Residue replacements in a nanobody against a MarR-type protein

The target is an HTH marR-type domain-containing protein from Novosphingobium.

Target sequence: MYEARRRRDTASPIKGLFGEPGWDILLDLFIARKTRTALQVSSVCAGAGLPSTTVLRWIARLEREGLIVRVADQEDARRRYVSLTAKGLRLTTSLLDAIGSIG

Starting nanobody, numbered sequentially rather than by an antibody scheme: QVQLQESGGGLVQPGGSLRLSCAASGSASYIFLMGWYRQDPGKGRELVALISSLGRTLYAGSVKGRFTISRDNAKNTVYLEMSSLKPEDTAVYYCNALGQISVGGFKAFWGQGTQVTVSS

Here is the predicted structure of the unmutated complex.
């Protein structure tokens, strides 16, 4: 196994799905799903405390990994909603169960 | 390494109110999620409330409408405002935090617990 590949899988928060913005987004969507709240992309960006371009890059990355999905609002195509996929829900639930945060 | 310190527990009459606080200190690089759990003797811990770093909240059904969780990110502190307390709210309340301690390393941290007793 290459050291660079191994280090990239475990060492870099920019690279990993478990970096600060990635996990903030996933956990926010997890809570929104549990409360049956439709969450707009703009709401995720506003709550993150980071430049919108940075948050949008993480959203795109999470979508590419199959963890979230974006859907355009039928009434306004400029407005987009985000939600966890089944895979994203399983990942967040499994991690939180494994560390004891949710009983 | 994150250390959590709860305060604000005590004895209160039914219908009363309490405010719990939990301050996080230490060397965690980021705290994603904070919350409160409670435990009766001989039972497992149950979720009371969670709050994400983005401010989104989740409550157990038994406390929704009576308890309010809030978070001061600048102070790394989470609060639980408890009102309309009932005898069944009697428990040890534990603060919990999910934090990143290193690149790729995540850990749940727990406080020592604070007793809340709702009794005549």
């Amino acid at each position: 196994m290459y050291e660079a590949r191994r280090r990239r899988d475990t060492a870099s928060p920019i690279k990993g799905l478990f970096g600060e913005p990635g996990w903030d987004i996933l956990l926010d969507l997890f809570i929104a799903r549990k409360t049956r709240t439709a969450l707009q992309v703009s709401s995720v960006c506003a709550g993150a405390g980071l430049p919108s371009t940075t948050v949008l890059r993480w959203i795109a990355r999470l979508e590419r990994e199959g963890l979230i999905v974006r859907v355009a609002d039928q009434e306004d195509a400029r407005r987009r909603y985000v939600s966890l996929t089944a895979k994203g829900l399983r990942l967040t639930t499994s991690l939180l169960d494994a560390i004891g945060s949710i009983g | 390494q994150v250390q959590l310190q709860e305060s604000g527990g005590g004895l209160v009459q039914p219908g009363g109110s309490l405010r719990l606080s939990c301050a996080a200190s230490g060397s965690a690089s980021y705290i994603f999620l904070m919350g409160w759990y409670r435990q009766d003797p001989g039972k497992g811990r149950e979720l009371v409330a969670l709050i994400s770093s983005l401010g989104r909240t989740l409550y157990a059904g038994s406390v929704k409408g009576r308890f309010t969780i809030s978070r001061d990110n600048a102070k790394n502190t989470v609060y639980l405002e408890m009102s309309s307390l009932k005898p069944e709210d009697t428990a040890v309340y534990y603060c919990n935090a999910l934090g990143q301690i290193s690149v790729g390393g995540f850990k749940a941290f727990w406080g020592q617990g604070t007793q809340v007793t709702v009794s005549s």

All structures and effects here are computed, not measured, with each outcome drawn from a comparison of predicted interfaces.

Variant 1. The replacement F106I changes a residue in the binder's CDR3 loop that rests against target W23. The modelled interface improves. Isoleucine still meets W23, with the binder sitting somewhat differently, so a compact branched side chain may fit beside the tryptophan more easily than a second ring. F106I is carried into the baseline, the best design so far, on which each new variant is built and judged.

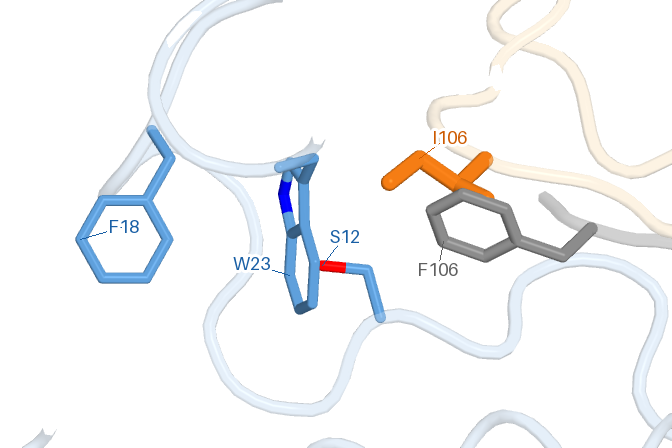
F106I is shown with the old side chain gray, the new one orange, and target S12, F18 and W23 blue. Throughout, dashed lines are the polar contacts of just the one model drawn; a bond that most other predictions lack is treated as absent in the text.

Variant 2. F32E/G105L alters F32 in CDR1, which lies against target E20, W23, D24 and L27, and G105 in CDR3, which grazes target K15. By the model, this variant is far less likely to bind. No reliable placement emerges. A glutamate beside the acidic E20 and D24 would plausibly be repelled, but its effect cannot be separated from losing a flexible glycine.

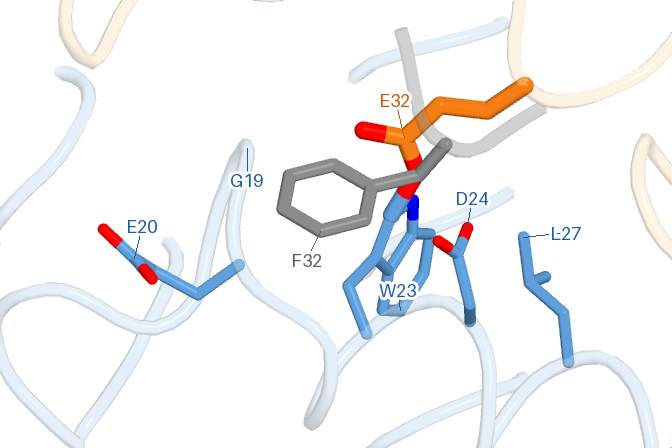
F32E is shown with target E20, W23, D24 and L27.

Variant 3. S53Y/A108R replaces the CDR2 serine that hydrogen-bonds to target D24 and the CDR3 alanine that contacts target I99. The pair is predicted to destabilize the complex greatly, and the binder's position becomes uncertain. Both new side chains are much larger, so either could crowd the interface.

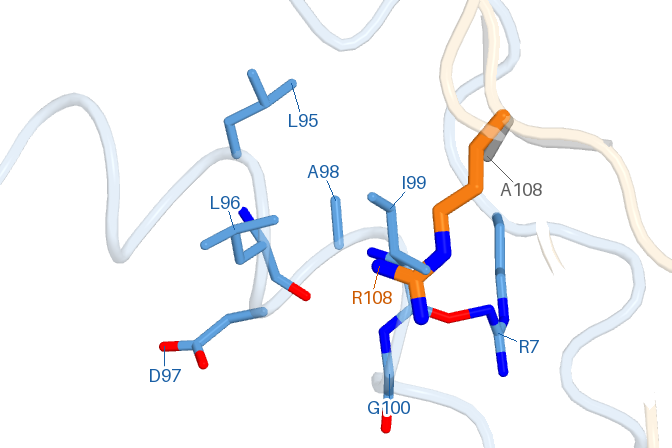
A108R is laid onto the baseline's pose, near target L95, L96, D97 and I99.

Variant 4. S52N changes a CDR2 residue in faint contact with target D28 and I31. The modelled interface deteriorates. Asparagine forms a hydrogen bond to D28 and leans on I31, but the binder moves and its R56 loses target A32. The new bond apparently does not repay the disturbance around it.

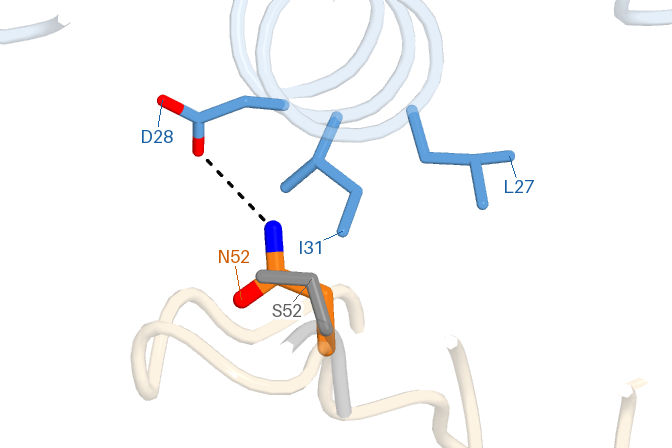
S52N is shown with target L27, D28 and I31.

Variant 5. L54F replaces a CDR2 leucine that, in the baseline, touches target D28. It is predicted to stabilize the complex greatly. The ring spreads across target D24, I25, D28, G47 and A48, while binder L33 gains target L27 and I31 and binder S52 closes on D28. Phenylalanine probably fills a surface that leucine only partly covers, helping to seat its neighbours. L54F joins the baseline.

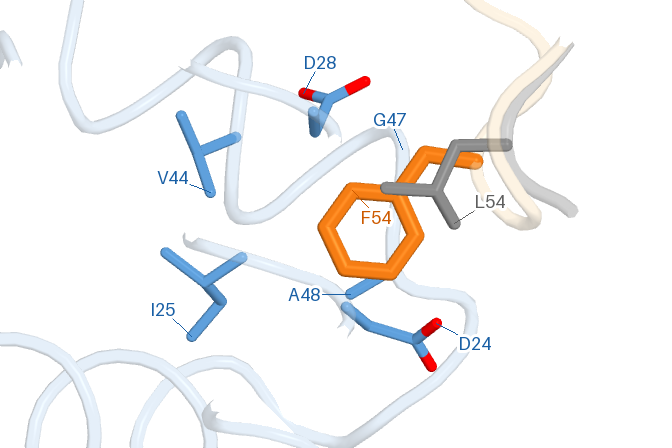
L54F is shown among target D24, I25, D28, V44, G47 and A48.

Variant 6. S53A removes the CDR2 hydroxyl that bonds to target D24. The variant is less likely to bind, by the model. Alanine only brushes D24, and binder L33, S52 and L98 lose contacts, although binder L47 and L50 reach target I102. The missing hydrogen bond is the likely cost, since a methyl group cannot donate one to a carboxylate.

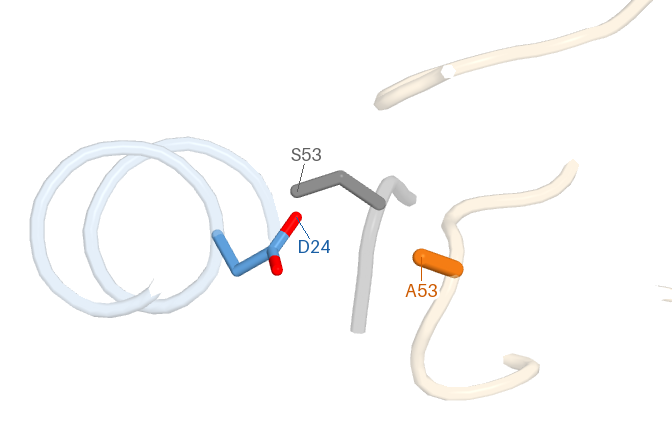
S53A is shown beside target D24.

Variant 7. F32N puts a small amide in place of the CDR1 ring that covers target E20, W23, D24 and L27. The replacement is predicted to destabilize the complex. Asparagine hydrogen-bonds to D24 but gives up the ring's packing, and other contacts loosen. Broad coverage seems to be worth more here than a polar link.

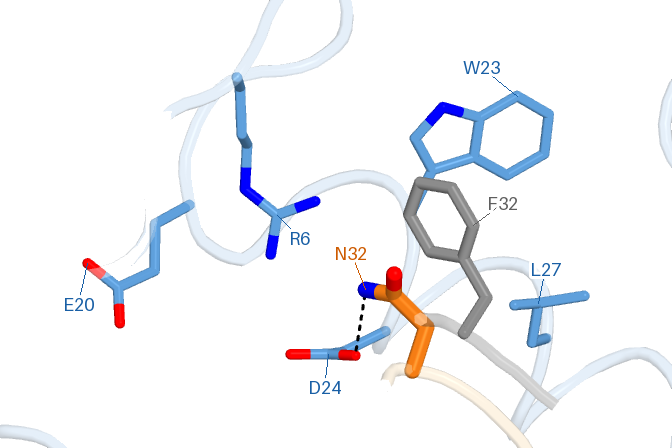
F32N is shown with target E20, W23, D24 and L27.

Variant 8. I51L moves the branch point of a CDR2 side chain that scarcely reaches target I31. The modelled interface deteriorates. Leucine's contact is equally faint, yet binder L33, L98 and G104 lose interactions with target I31, L27 and E20, respectively. The effect is probably indirect, perhaps through the way position 51 supports its loop.

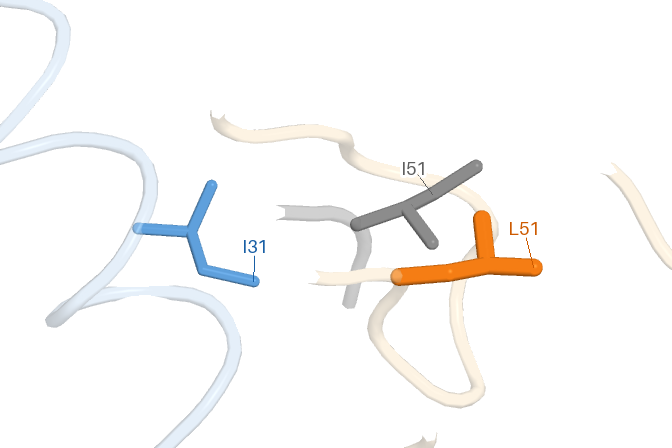
I51L is shown beside target I31.

Variant 9. Y30H/F32N changes two CDR1 rings: Y30 contacts and hydrogen-bonds to target D24, and F32 covers target E20, W23, D24 and L27. The modelled interface holds about level, and the baseline stays. Both new residues bond to D24, and histidine also lies against E20. Because F32N alone is unfavorable, Y30H appears to offset its cost.

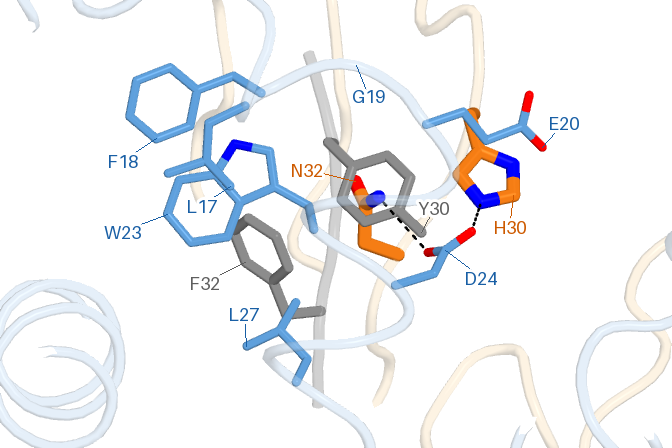
Y30H/F32N is shown with target E20, W23, D24 and L27.

Variant 10. L50N makes a polar residue of a CDR2 leucine that lightly touches target I31. By the model, binding becomes far less likely. Asparagine also skims I31, but the nanobody adopts a different orientation. The local contact does not explain this, though leucine may help shape the binder's own nonpolar face.

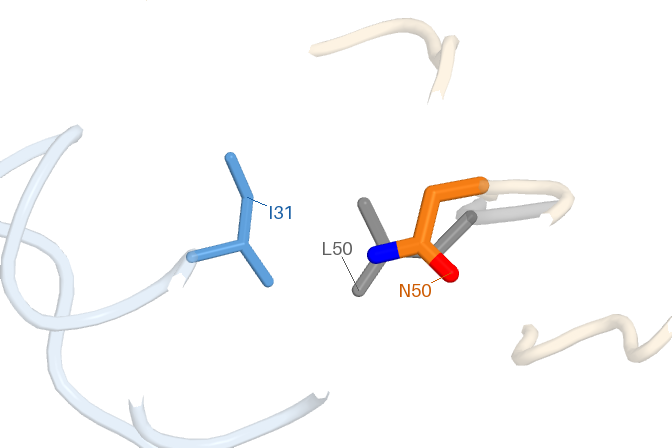
L50N is shown near target I31, with the old binder laid onto the new pose.

Variant 11. S53A/L98F alters the CDR2 serine bonded to target D24 and a CDR3 leucine that meets target L27, L95 and I99. The modelled interface deteriorates sharply. The serine's bond disappears, F98 contacts target L96 and I99, and binder F32, L33 and S52 lose contacts. The loss exceeds that from S53A alone, suggesting that the larger ring adds a cost in this combination.

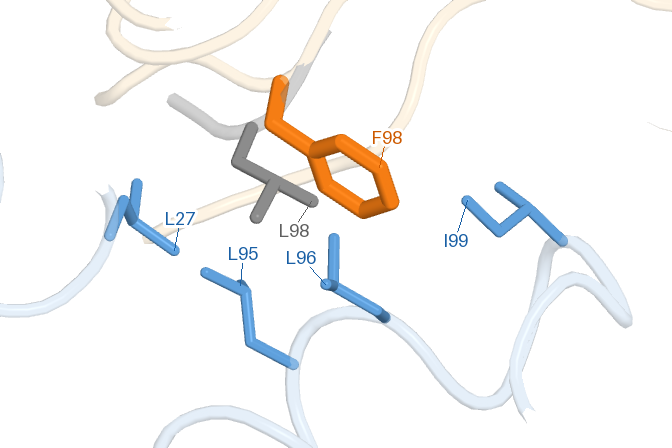
L98F is shown with target L27, L95, L96 and I99.

Variant 12. V103I enlarges a CDR3 residue at the fringe of target E20. The variant is about as likely to bind as the baseline, by the model, and is not kept. Isoleucine finds no lasting partner, and the backbone of binder G104 loses its hydrogen bond to E20. Neither interaction seems to contribute much.

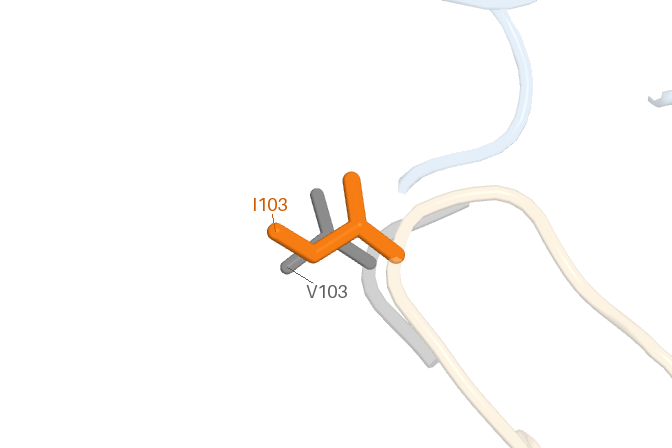
V103I is shown with the old binder laid onto the new pose and no target residue close enough to draw.

Variant 13. L58F replaces the CDR2 leucine lying along target K34 and T35. It is predicted to destabilize the complex strongly. Phenylalanine keeps both partners, but binder F32, L33 and S52 come away from target E20, L27 and D28, respectively, while binder R45 reaches target I102. Accommodating this particular ring may tilt the binder away from more valuable contacts.

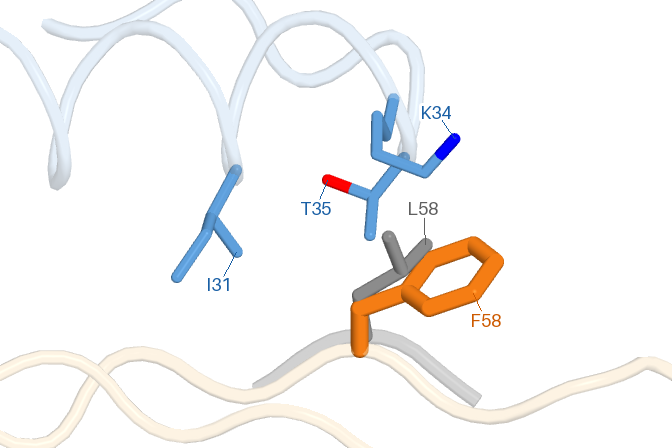
L58F is shown with target I31, K34 and T35.

Variant 14. S29Y adds a large ring at a CDR1 position with no consistent target contact. The modelled interface deteriorates markedly. Tyrosine only grazes target A4, while binder L33 loses target L27 and I31 and binder S52 loses target D28. A residue outside the interface can apparently still influence how the binder sits.

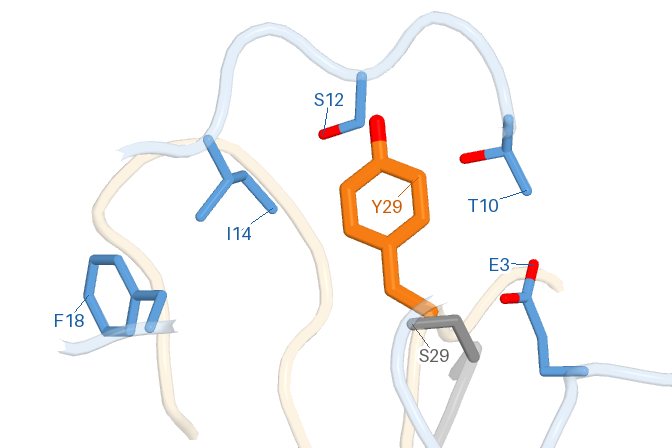
S29Y is shown with target E3, T10, S12, I14 and F18.

Variant 15. Y30H/L98F changes the CDR1 tyrosine bonded to target D24 and the CDR3 leucine against target L27, L95 and I99. This variant is more likely to bind, by the model, and becomes the baseline. H30 hydrogen-bonds to both target E20 and D24, F98 lies on target L95, L96 and I99, and binder L47 gains target I102. Histidine's ring nitrogens plausibly suit the paired acids, and phenylalanine may suit the nonpolar patch when binder S53 is intact. Neither replacement is tested alone, so the gain belongs to the pair.

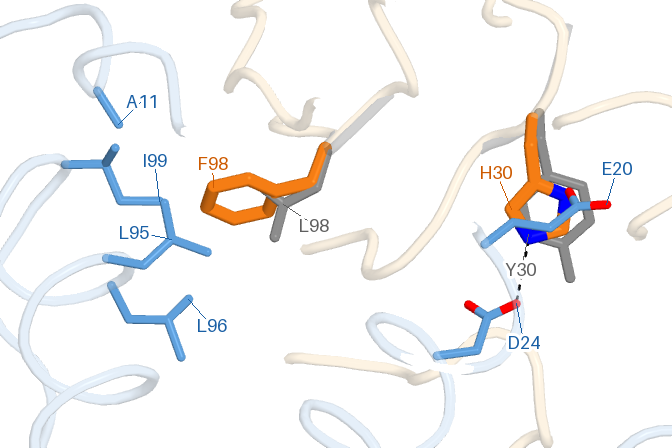
Y30H/L98F is shown with target E20, D24, L95, L96 and I99, with the old binder laid onto the new pose.

Variant 16. R56A shortens the CDR2 arginine that forms a salt bridge with target D28 and stretches over target I31, A32 and L39. The replacement is predicted to destabilize the complex severely. No dependable arrangement of the two proteins remains, probably because alanine supplies neither the charge nor the long aliphatic stem.

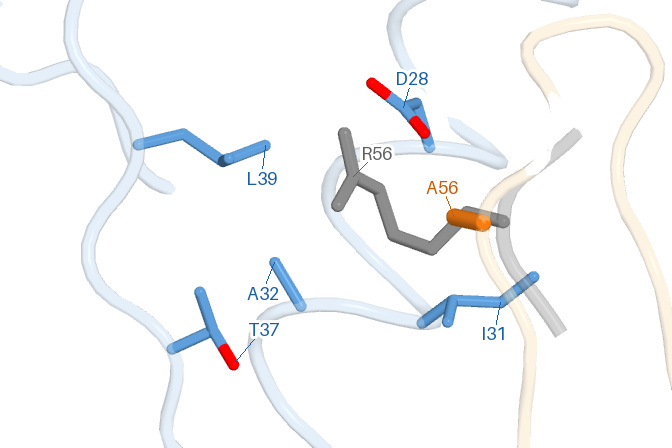
R56A is shown with target D28, I31, A32, T37 and L39.

Variant 17. S52W/A108M enlarges the CDR2 serine now hydrogen-bonded to target D28 and the CDR3 alanine now just brushing target I99. By the model, the variant is much less likely to bind. The nanobody cannot be placed with confidence. Crowding is a reasonable guess, but either replacement could be responsible.

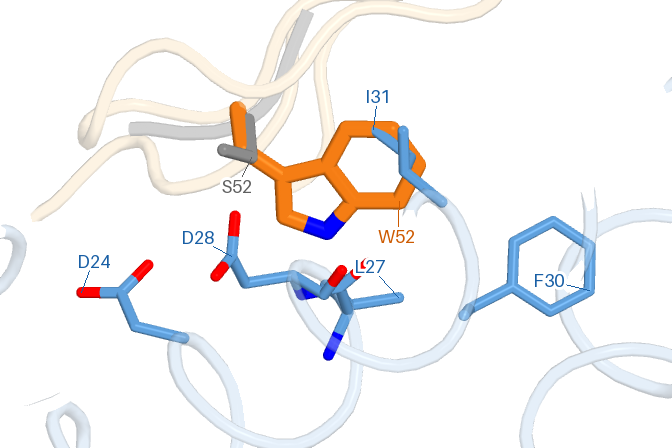
S52W is laid onto the baseline's pose, near target D24, L27, D28, F30 and I31.

Variant 18. R56Y offers an aromatic side chain in place of the CDR2 arginine that pairs with target D28 and contacts target I31, A32 and L39. The modelled interface deteriorates greatly. Tyrosine touches D28 and I31 but makes no salt bridge and misses A32 and L39, and binder F54 loses target I25. Together with R56A, this suggests that bulk cannot stand in for arginine's charge and reach.

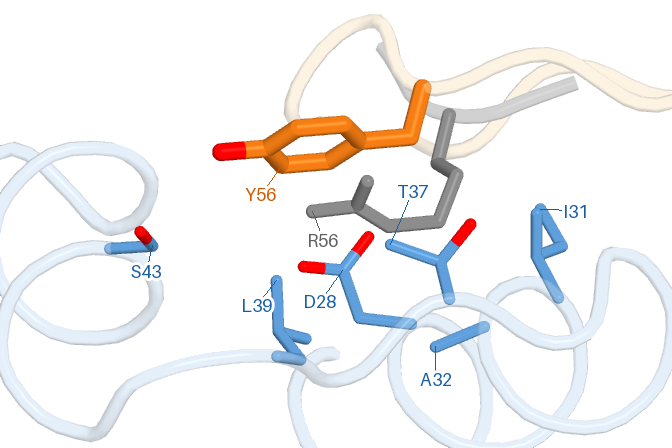
R56Y is shown with target D28, I31, A32 and L39.

Variant 19. L58Y replaces the CDR2 leucine beside target K34 and T35. The predicted stability of the complex is essentially unchanged, and leucine stays. Tyrosine keeps both partners and adds target I31, while binder L47 loses target I102. A ring can therefore fit here, and the contacts do not explain why tyrosine is tolerated when phenylalanine is not.

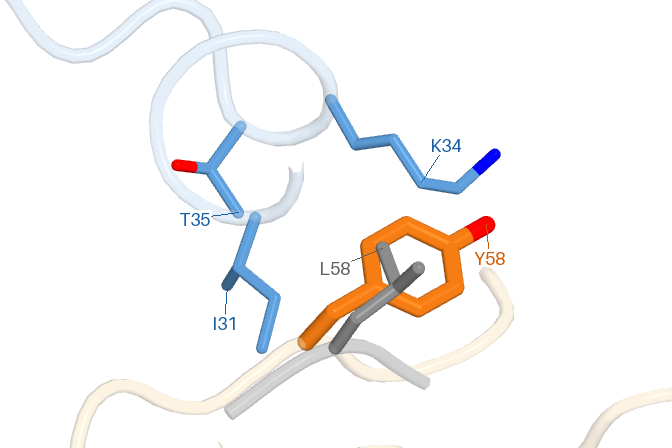
L58Y is shown with target I31, K34 and T35.

The best design overall is variant 15, which carries Y30H/L54F/L98F/F106I. By the model, it is far more likely to bind than the starting nanobody, and its interface is predicted with confidence.

Final sequence: QVQLQESGGGLVQPGGSLRLSCAASGSASHIFLMGWYRQDPGKGRELVALISSFGRTLYAGSVKGRFTISRDNAKNTVYLEMSSLKPEDTAVYYCNAFGQISVGGIKAFWGQGTQVTVSS

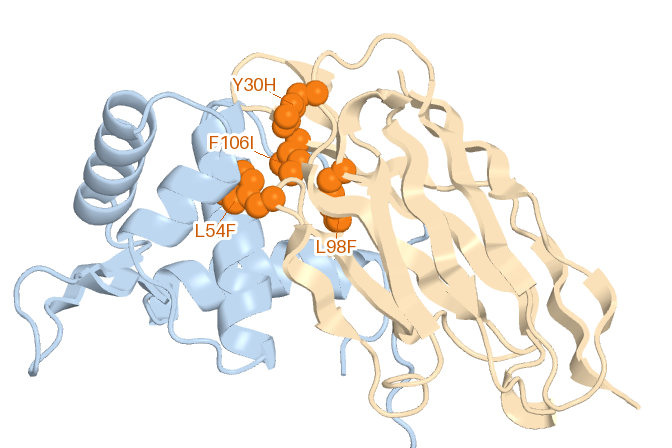
The whole final complex shows the target in pale blue and the binder in pale orange, with the Y30H/L54F/L98F/F106I side chains as orange spheres.

The predictions favor a binder that serves both the acidic and the nonpolar residues of the target's helical surface from E20 to A32. For the acids, they favor compact hydrogen-bond donors and a long positive side chain: binder H30 toward target E20 and D24, S53 toward D24, and S52 and R56 toward D28. Arginine at 56 appears especially hard to replace.

Around these polar links, the predictions favor broad hydrophobic coverage. Binder F54, the clearest single gain, spans target D24, I25, D28, G47 and A48. Binder F32 and the smaller I106 meet target W23, and binder L33 meets target L27 and I31. Binder F98 covers target L95, L96 and I99, although it is favored only in company with H30 and S53. At binder position 58, leucine or tyrosine suits target K34 and T35.

The predictions disfavor removing the binder's hydroxyl at 53 or charge at 56, placing phenylalanine at 58, and introducing asparagine alone at 32 or 52, even though it makes a hydrogen bond. Glutamate at 32 and bulky residues at 52, 53, 105 or 108 are suspect, but only on the evidence of paired replacements. Binder S29, L50 and I51 are also best retained in these models: they have little or no contact with the target, yet seem to help position the residues that do.